# Mutating a nanobody against UPF0235 protein ATO4_22940

The target is UPF0235 protein ATO4_22940 from Aurantimonadaceae.

Target sequence: MSGQPFFRADDDGVLVFVRVTPRASRDAVEGVTVDAAGEARLGVRLRAVPEDGKANKALVALLAKSWKIPKSAIAVVSGLTMRQKTLRLAVSHDSLVPILAAIEADREGKRQ

Starting nanobody (numbered sequentially, as is the target): EVQLVESGGGLVQTGDSLRLSCAASGSSSRIYIMAWFRQAPGKQRELVARVYSGDYIYYADFAKVRFTISRDTAKQTVYLQMSSLRPEDTAVYYCAVEDKNGYYWGQGTQVTVSS

All structures here are computer models, and the effects on binding are predicted from their interfaces rather than measured.

## Mutant 1

With the starting nanobody as the template, what does R30I + E98H + Y103S do to binding?

It is predicted to impair binding severely, and the template is kept. In the template, the binder's E98 in CDR3 lies against target R8, while its Y103 rests on target G3 and Q4 and hydrogen-bonds to the G3 backbone. R30, in CDR1, has no consistent partner in this model.

The mutant cannot be placed reliably on the target, so its contacts are unknown. Serine is too small to cover what a tyrosine ring covers, which may matter, but any of the three mutations could be responsible.

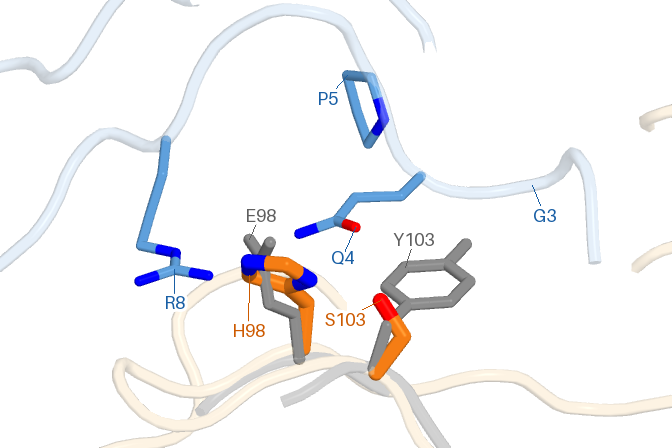
Y103S and E98H, overlaid on the template's pose near target G3, Q4, P5 and R8, with old side chains gray, new ones orange and target residues blue. The close-ups each come from a single predicted structure, whose polar contacts are dashed; the description keeps to bonds found in a majority of the models.

## Mutant 2

How does the CDR2 pair Y52I + I57N fare?

Computed binding goes down sharply, so neither mutation is carried forward. The binder's Y52 touches target F7, on a strand, and V97 and A101, on a helix, while I57 makes no lasting contact. No dependable pose emerges for the mutant. One reasonable inference is that isoleucine, though hydrophobic, cannot span this patch as a flat ring does. I57N could also have disturbed the binder itself.

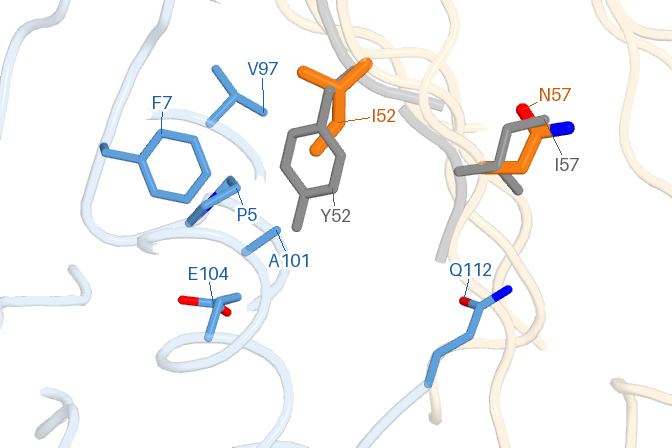
Y52I and I57N, overlaid on the template's pose near target F7, V97 and A101.

## Mutant 3

What happens with Y32S + Y59W, in CDR1 and CDR2 respectively?

The calculation strongly disfavors this mutant, and the template stands. The binder's Y32 lies against A9 and D10 of the target's strand, whereas Y59 has no regular contact with the target. Serine would remove most of the packing surface at position 32, and a bulky tryptophan at 59 might shift neighboring binder residues. With no trustworthy model of the mutant complex, these possibilities cannot be separated.

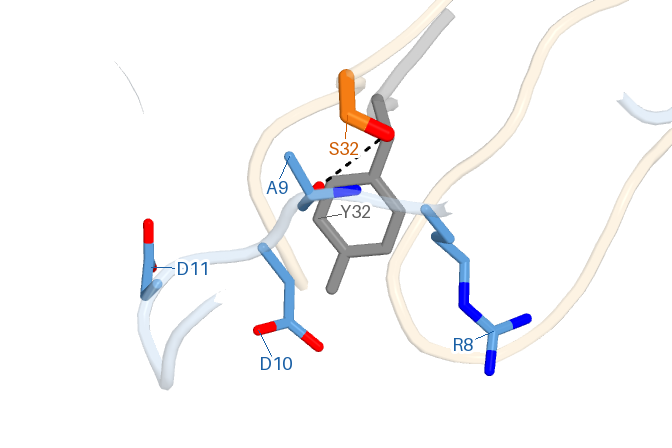
Y32S beside target R8, A9, D10 and D11.

## Mutant 4

What is the effect of Y56L + I57F, at adjacent CDR2 positions?

This mutant is expected to be a much weaker binder and is set aside. In the template, the binder's Y56 covers V97, P98 and A101, a nonpolar stretch of the target's helix, and I57 stays out of steady contact. The mutant's placement is uncertain. Leucine ought to suit such a surface chemically, so the old contacts offer no clear explanation, and the ring added at 57 is also a suspect.

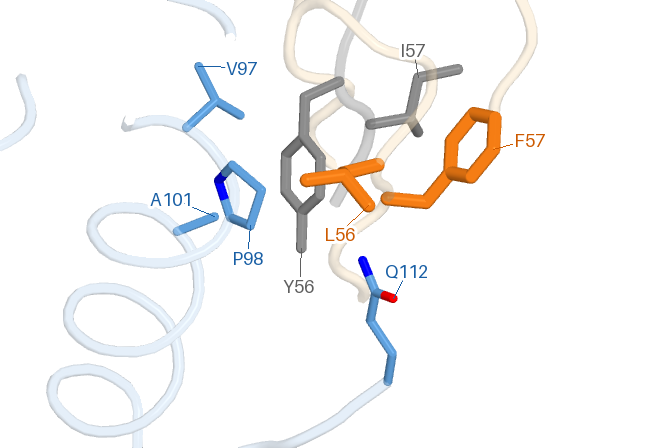
Y56L and I57F near target V97, P98 and A101.

## Mutant 5

How does Y58I in CDR2 + Y103F in CDR3 compare with the template?

The pair is predicted to be harmless but brings no gain, so the template stays. The binder's Y58 touches target A105, and isoleucine reaches both A105 and A101. At binder position 103, phenylalanine gives up the hydrogen bond to target G3 but rests on G3, Q4 and P5. The binder's R50 also gains a salt bridge to target E104.

Nonpolar packing seems able to replace both tyrosines here, although gains could be masking losses.

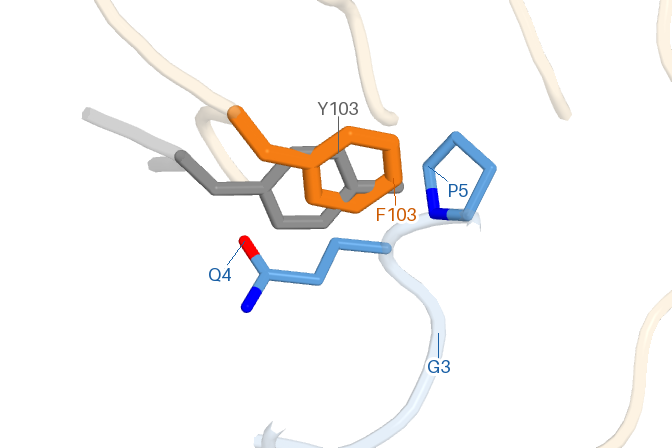
Y103F beside target G3, Q4 and P5.

## Mutant 6

What does the single CDR3 mutation E98Q do?

It is predicted to improve binding, and this mutant becomes the template. Glutamine keeps the contact that glutamate makes with target R8 and adds a hydrogen bond to the backbone of target F7. Elsewhere, the binder's I33 comes against F7, and its R50 forms a salt bridge with target E104.

An acid might look like the natural partner for R8, but glutamate makes no salt bridge to it in the model. An amide can donate a hydrogen bond, which a carboxylate cannot, and is less costly to bury. Both properties may help beside a strand's backbone.

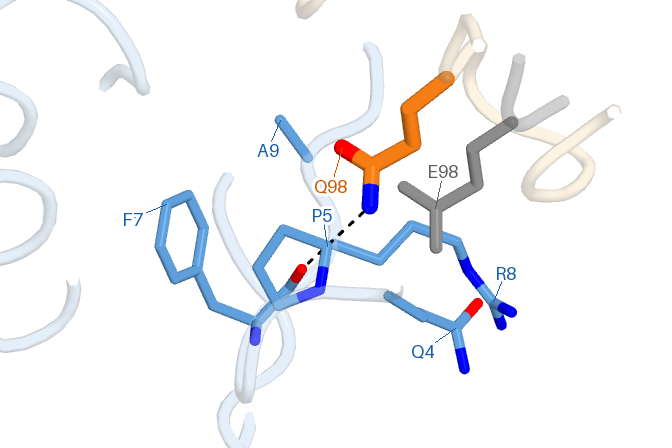
E98Q near target P5, F7, R8 and A9.

## Mutant 7

With E98Q in place, how does Y56V in CDR2 affect binding?

Computed binding hardly moves, and the template is unchanged. Tyrosine at binder position 56 covers target V97, P98 and A101, while valine reaches only V97. Since that smaller footprint costs so little, the ring appears dispensable. Its loss is therefore unlikely to be the whole explanation for mutant 4.

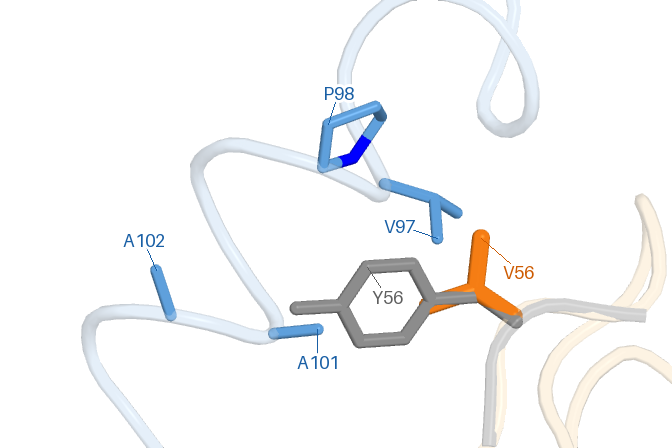
Y56V beside target V97, P98 and A101.

## Mutant 8

What follows from Y32F + Y58N + D99N, one mutation in each CDR?

The calculation neither favors nor disfavors the set, and it is not adopted. In the current template, the binder's Y32 lies on target A9, D10 and H93 and hydrogen-bonds to D11 and the D10 backbone. Phenylalanine keeps the packing without those bonds.

Binder position 58 goes from resting on target A105 to only grazing A101, E104 and A105. Position 99 just brushes target R8 and A9, whether it holds aspartate or asparagine. The ring at 32 seems to matter more than its hydroxyl, though the three effects could offset one another.

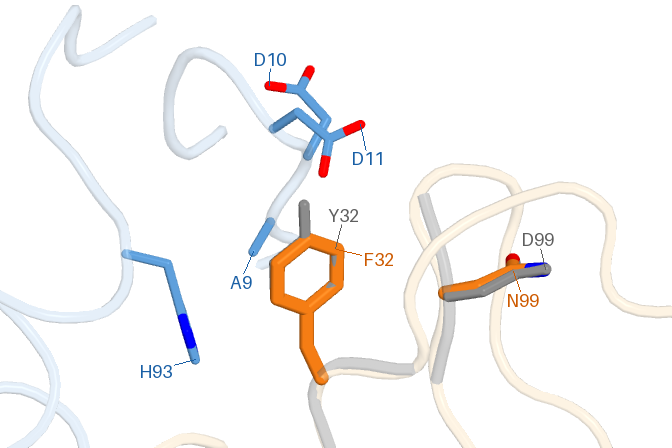
Y32F and D99N near target A9, D10, D11 and H93.

## Mutant 9

What does Y56M do at the CDR2 position examined in mutant 7?

It is expected to bind about as well as the template, which is retained. Methionine keeps tyrosine's contacts with target P98 and A101 but loses V97. Valine and methionine thus cover different parts of the patch with similar results, suggesting that this site accepts several nonpolar shapes.

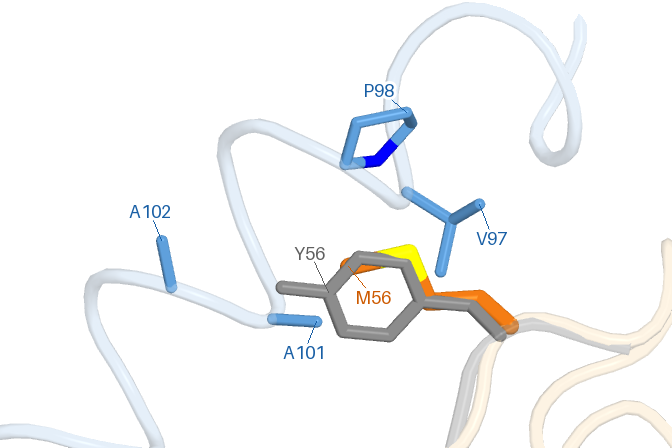
Y56M beside target V97, P98 and A101.

## Mutant 10

How does S28T + Y32F + D99N fare, with two mutations in CDR1 and one in CDR3?

Computed binding goes up, and all three pass into the template. The binder's F32 again lies on target A9, D10 and H93 without tyrosine's hydrogen bonds. N99 only skims target R8 and A9, as D99 does, and neither serine nor threonine at 28 holds a contact.

The contacts do not account for the gain. Compared with mutant 8, this one both keeps Y58 and adds S28T, so either difference could matter. Removing an acid near target D10 and D11 might also ease repulsion, but D99N is never tested alone.

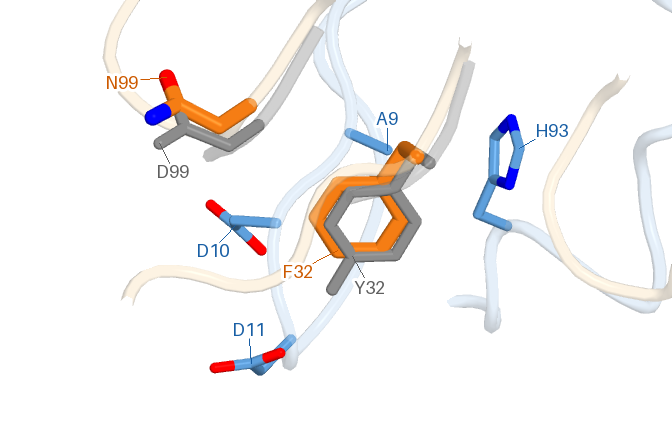
Y32F and D99N beside target A9, D10, D11 and H93.

## Mutant 11

What is the effect of G54K + Y56V in CDR2?

The pair is predicted to be helpful, and this mutant takes over as the template. The binder's G54 barely reaches target D94, and lysine finds no stable partner. At 56, tyrosine's contacts with target V97 and A101 give way to valine's with V97 and P98.

The surroundings change too. The binder's I33 now meets target H93, and its Y52 gains a backbone hydrogen bond with that residue. Lost are the hydrogen bonds from binder S53 to target H93 and D94, and the salt bridge from binder R50 to target E104.

Replacing a flexible glycine may reseat the loop, and a positive charge may suit the nearby D94. Y56V alone is neutral in mutant 7, but that uses an earlier template, so the credit here belongs to the pair.

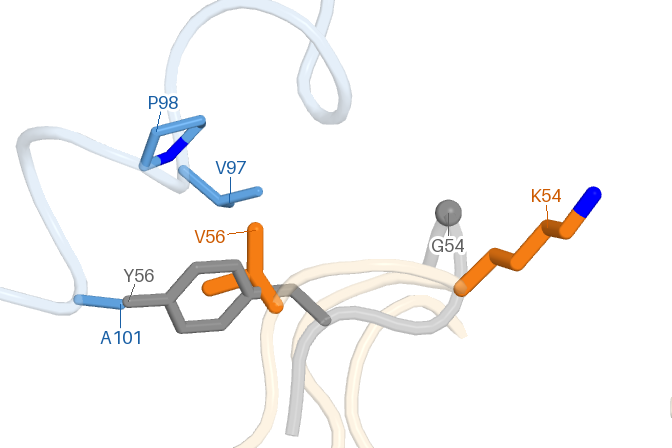
Y56V and G54K near target V97, P98 and A101.

## Mutant 12

What does Q98D + Y103W do in CDR3?

The calculation disfavors it, and both mutations are dropped. The binder's Q98 lies against target P5 and R8 and hydrogen-bonds to the F7 backbone. Aspartate trades all this for a salt bridge with R8. Tryptophan at 103 covers target G3, Q4 and P5, just as tyrosine does.

The binder's R50 and S53 regain the bonds lost in mutant 11, but I33 and Y52 lose their hold on target H93, and Y52 also leaves F7. The result agrees with mutant 6 in suggesting that an amide suits position 98 better than an acid, though Y103W may share the cost.

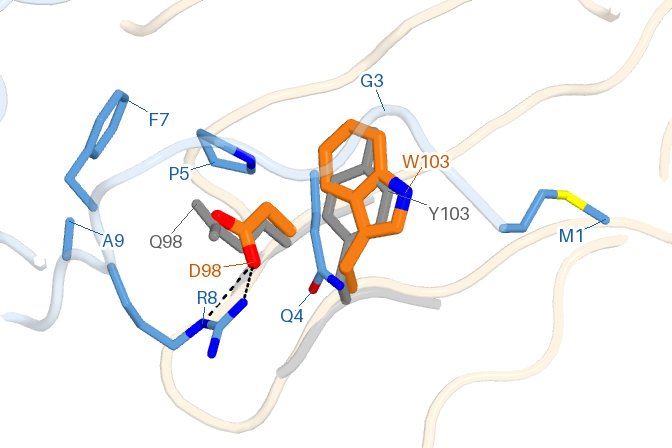
Y103W and Q98D near target G3, Q4, P5, F7 and R8.

## Mutant 13

How does binding respond to V56A + Y58F in CDR2?

A large drop in binding is predicted, so the template is kept. The binder's V56 sits on target V97 and P98, whereas alanine scarcely reaches V97. Its Y58 touches target A105 and E108, but phenylalanine keeps only A105. The contacts of binder I33 and Y52 with target H93 also disappear, while the R50 salt bridge to target E104 returns.

Alanine may be too small even for this tolerant site. Position 58 takes larger changes without net harm in mutants 5 and 8, which points tentatively to V56A.

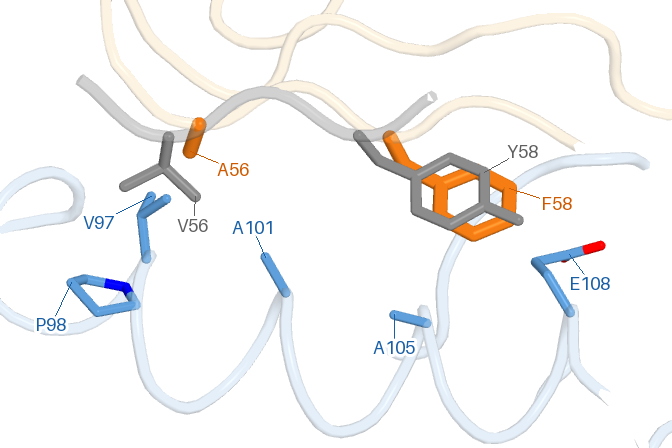
Y58F and V56A along target V97, P98, A101, A105 and E108.

## Mutant 14

What happens with R50H + Y52Q in CDR2, joined by Y103F in CDR3?

This is expected to be a far weaker binder, and it is not retained. In the template, the binder's R50 hydrogen-bonds to the backbone of target G3. Its Y52 covers target F7, V97 and A101 and shares a backbone hydrogen bond with H93, and its Y103 lies on target G3 through P5.

The mutant yields no reliable pose. Because Y103F is tolerated in mutant 5, the CDR2 mutations are likelier causes: histidine lacks arginine's reach, and glutamine puts a polar group on a hydrophobic patch.

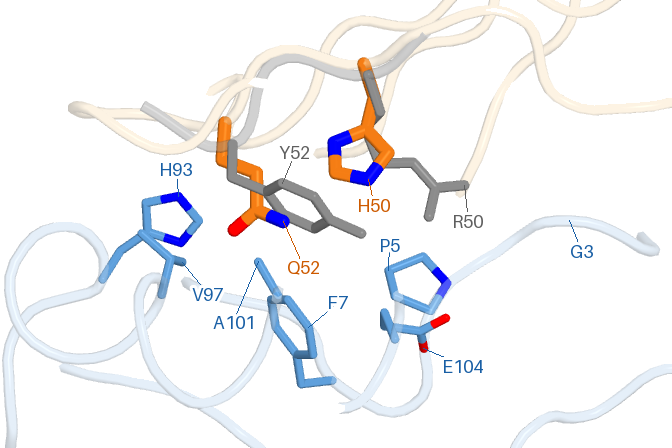
Y52Q and R50H, overlaid on the template's pose near target G3, F7, H93, V97 and A101.

## Mutant 15

How does R50W + Y58H, also in CDR2, compare with the template?

Computed binding falls steeply, leaving the template in place. The mutations replace the binder's R50, which bonds to the target's G3 backbone, and its Y58, which rests on target A105 and E108. How the mutant would sit on the target is unresolved. A rigid tryptophan probably cannot follow arginine's slender path to G3, but a contribution from Y58H cannot be excluded.

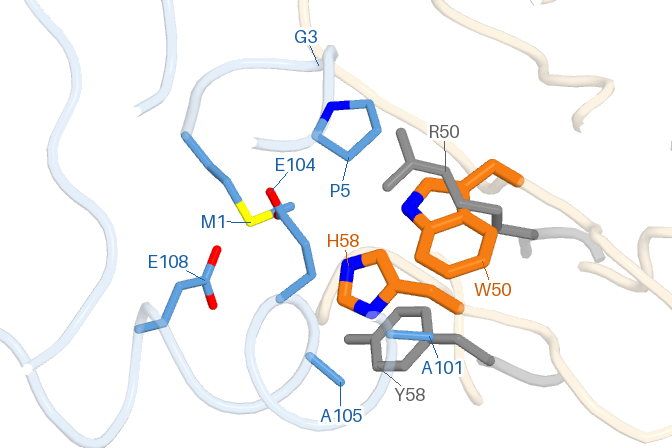
R50W and Y58H near target G3, E104, A105 and E108.

## Mutant 16

What does F32I + R50Q + Y103S do across the three CDRs?

It is predicted to be very harmful and is discarded. In the template, the binder's F32 lies on target A9, D10 and H93, with a backbone hydrogen bond to H93, while its R50 and Y103 both hold the target's N-terminal loop. The mutant has no credible pose. Removing two rings and shortening the arginine plausibly weakens both areas at once, but the shares cannot be assigned.

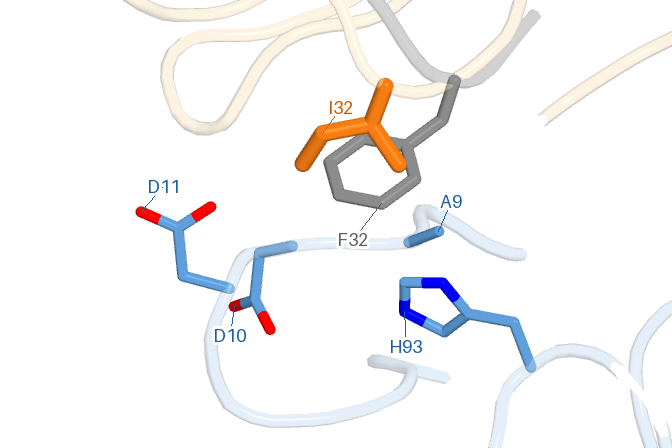
F32I beside target A9, D10, D11 and H93.

## Mutant 17

What is the effect of R30Q alone, in CDR1?

The mutation is predicted to impair binding greatly, and arginine stays. Although the binder's R30 has no steady partner in the starting model, in this template it forms a salt bridge with target D94. Glutamine hydrogen-bonds to target D11 instead. The binder's I33 and Y52 lose their contacts with target H93, and its V56 loses P98, while its R50 pairs with target E104 again.

The salt bridge probably helps seat the binder at this end of the helix, and a neutral hydrogen bond elsewhere does not make up for it.

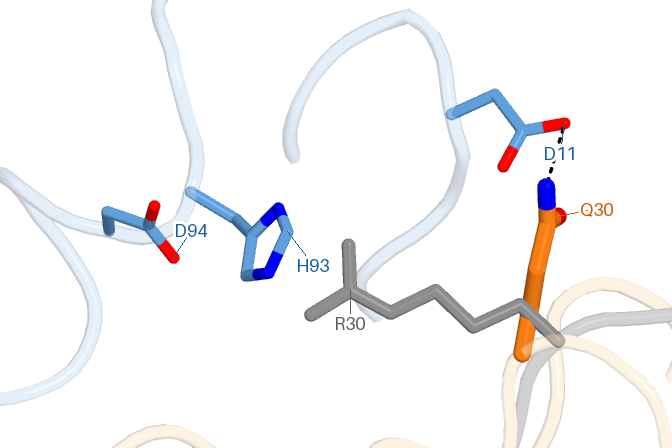
R30Q near target D11, H93 and D94.

## What the predictions favor

The best design is mutant 11, which carries S28T + Y32F + G54K + Y56V + E98Q + D99N and is predicted to bind far better than the starting nanobody, with a confidently modelled interface.

Final nanobody: EVQLVESGGGLVQTGDSLRLSCAASGSTSRIFIMAWFRQAPGKQRELVARVYSKDVIYYADFAKVRFTISRDTAKQTVYLQMSSLRPEDTAVYYCAVQNKNGYYWGQGTQVTVSS

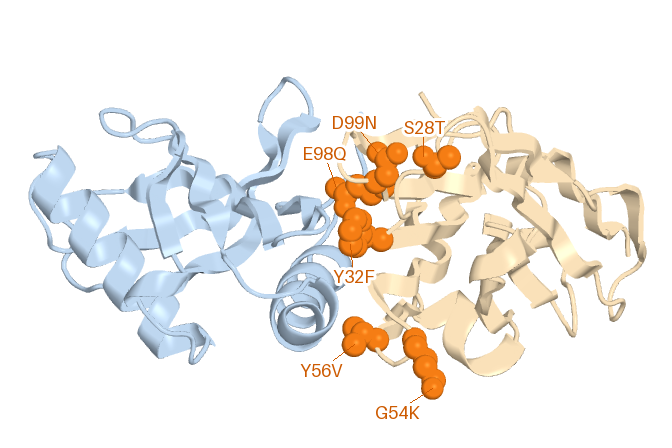
The final complex, with the target pale blue, the binder pale orange and the side chains that differ from the start as orange spheres.

The clearest evidence comes from single mutations. The predictions favor a positively charged arginine at binder position 30, facing target D94, and a neutral amide at 98, bonded to the backbone of target F7. At 56 they accept tyrosine, methionine or valine against the nonpolar patch around target V97 and P98.

Combined mutations suggest, less firmly, keeping aromatic rings at binder position 32 against target A9, D10 and H93, at 52 against F7, V97 and A101, and at 103 against G3 through P5. They also favor keeping the binder's R50 for its bond to the G3 backbone. Position 58, over target A105, is more permissive. The binder's I33, F37, L47 and K100 add contacts but are untested.

The changes to avoid are an acid at 98, loss of the charge at 30 and, with less certainty, alanine at 56, non-aromatic residues at 32, 52 and 103, and replacements for R50. An added salt bridge is no guarantee of stronger predicted binding: the one between binder R50 and target E104 appears in both favored and disfavored mutants and is absent from the best.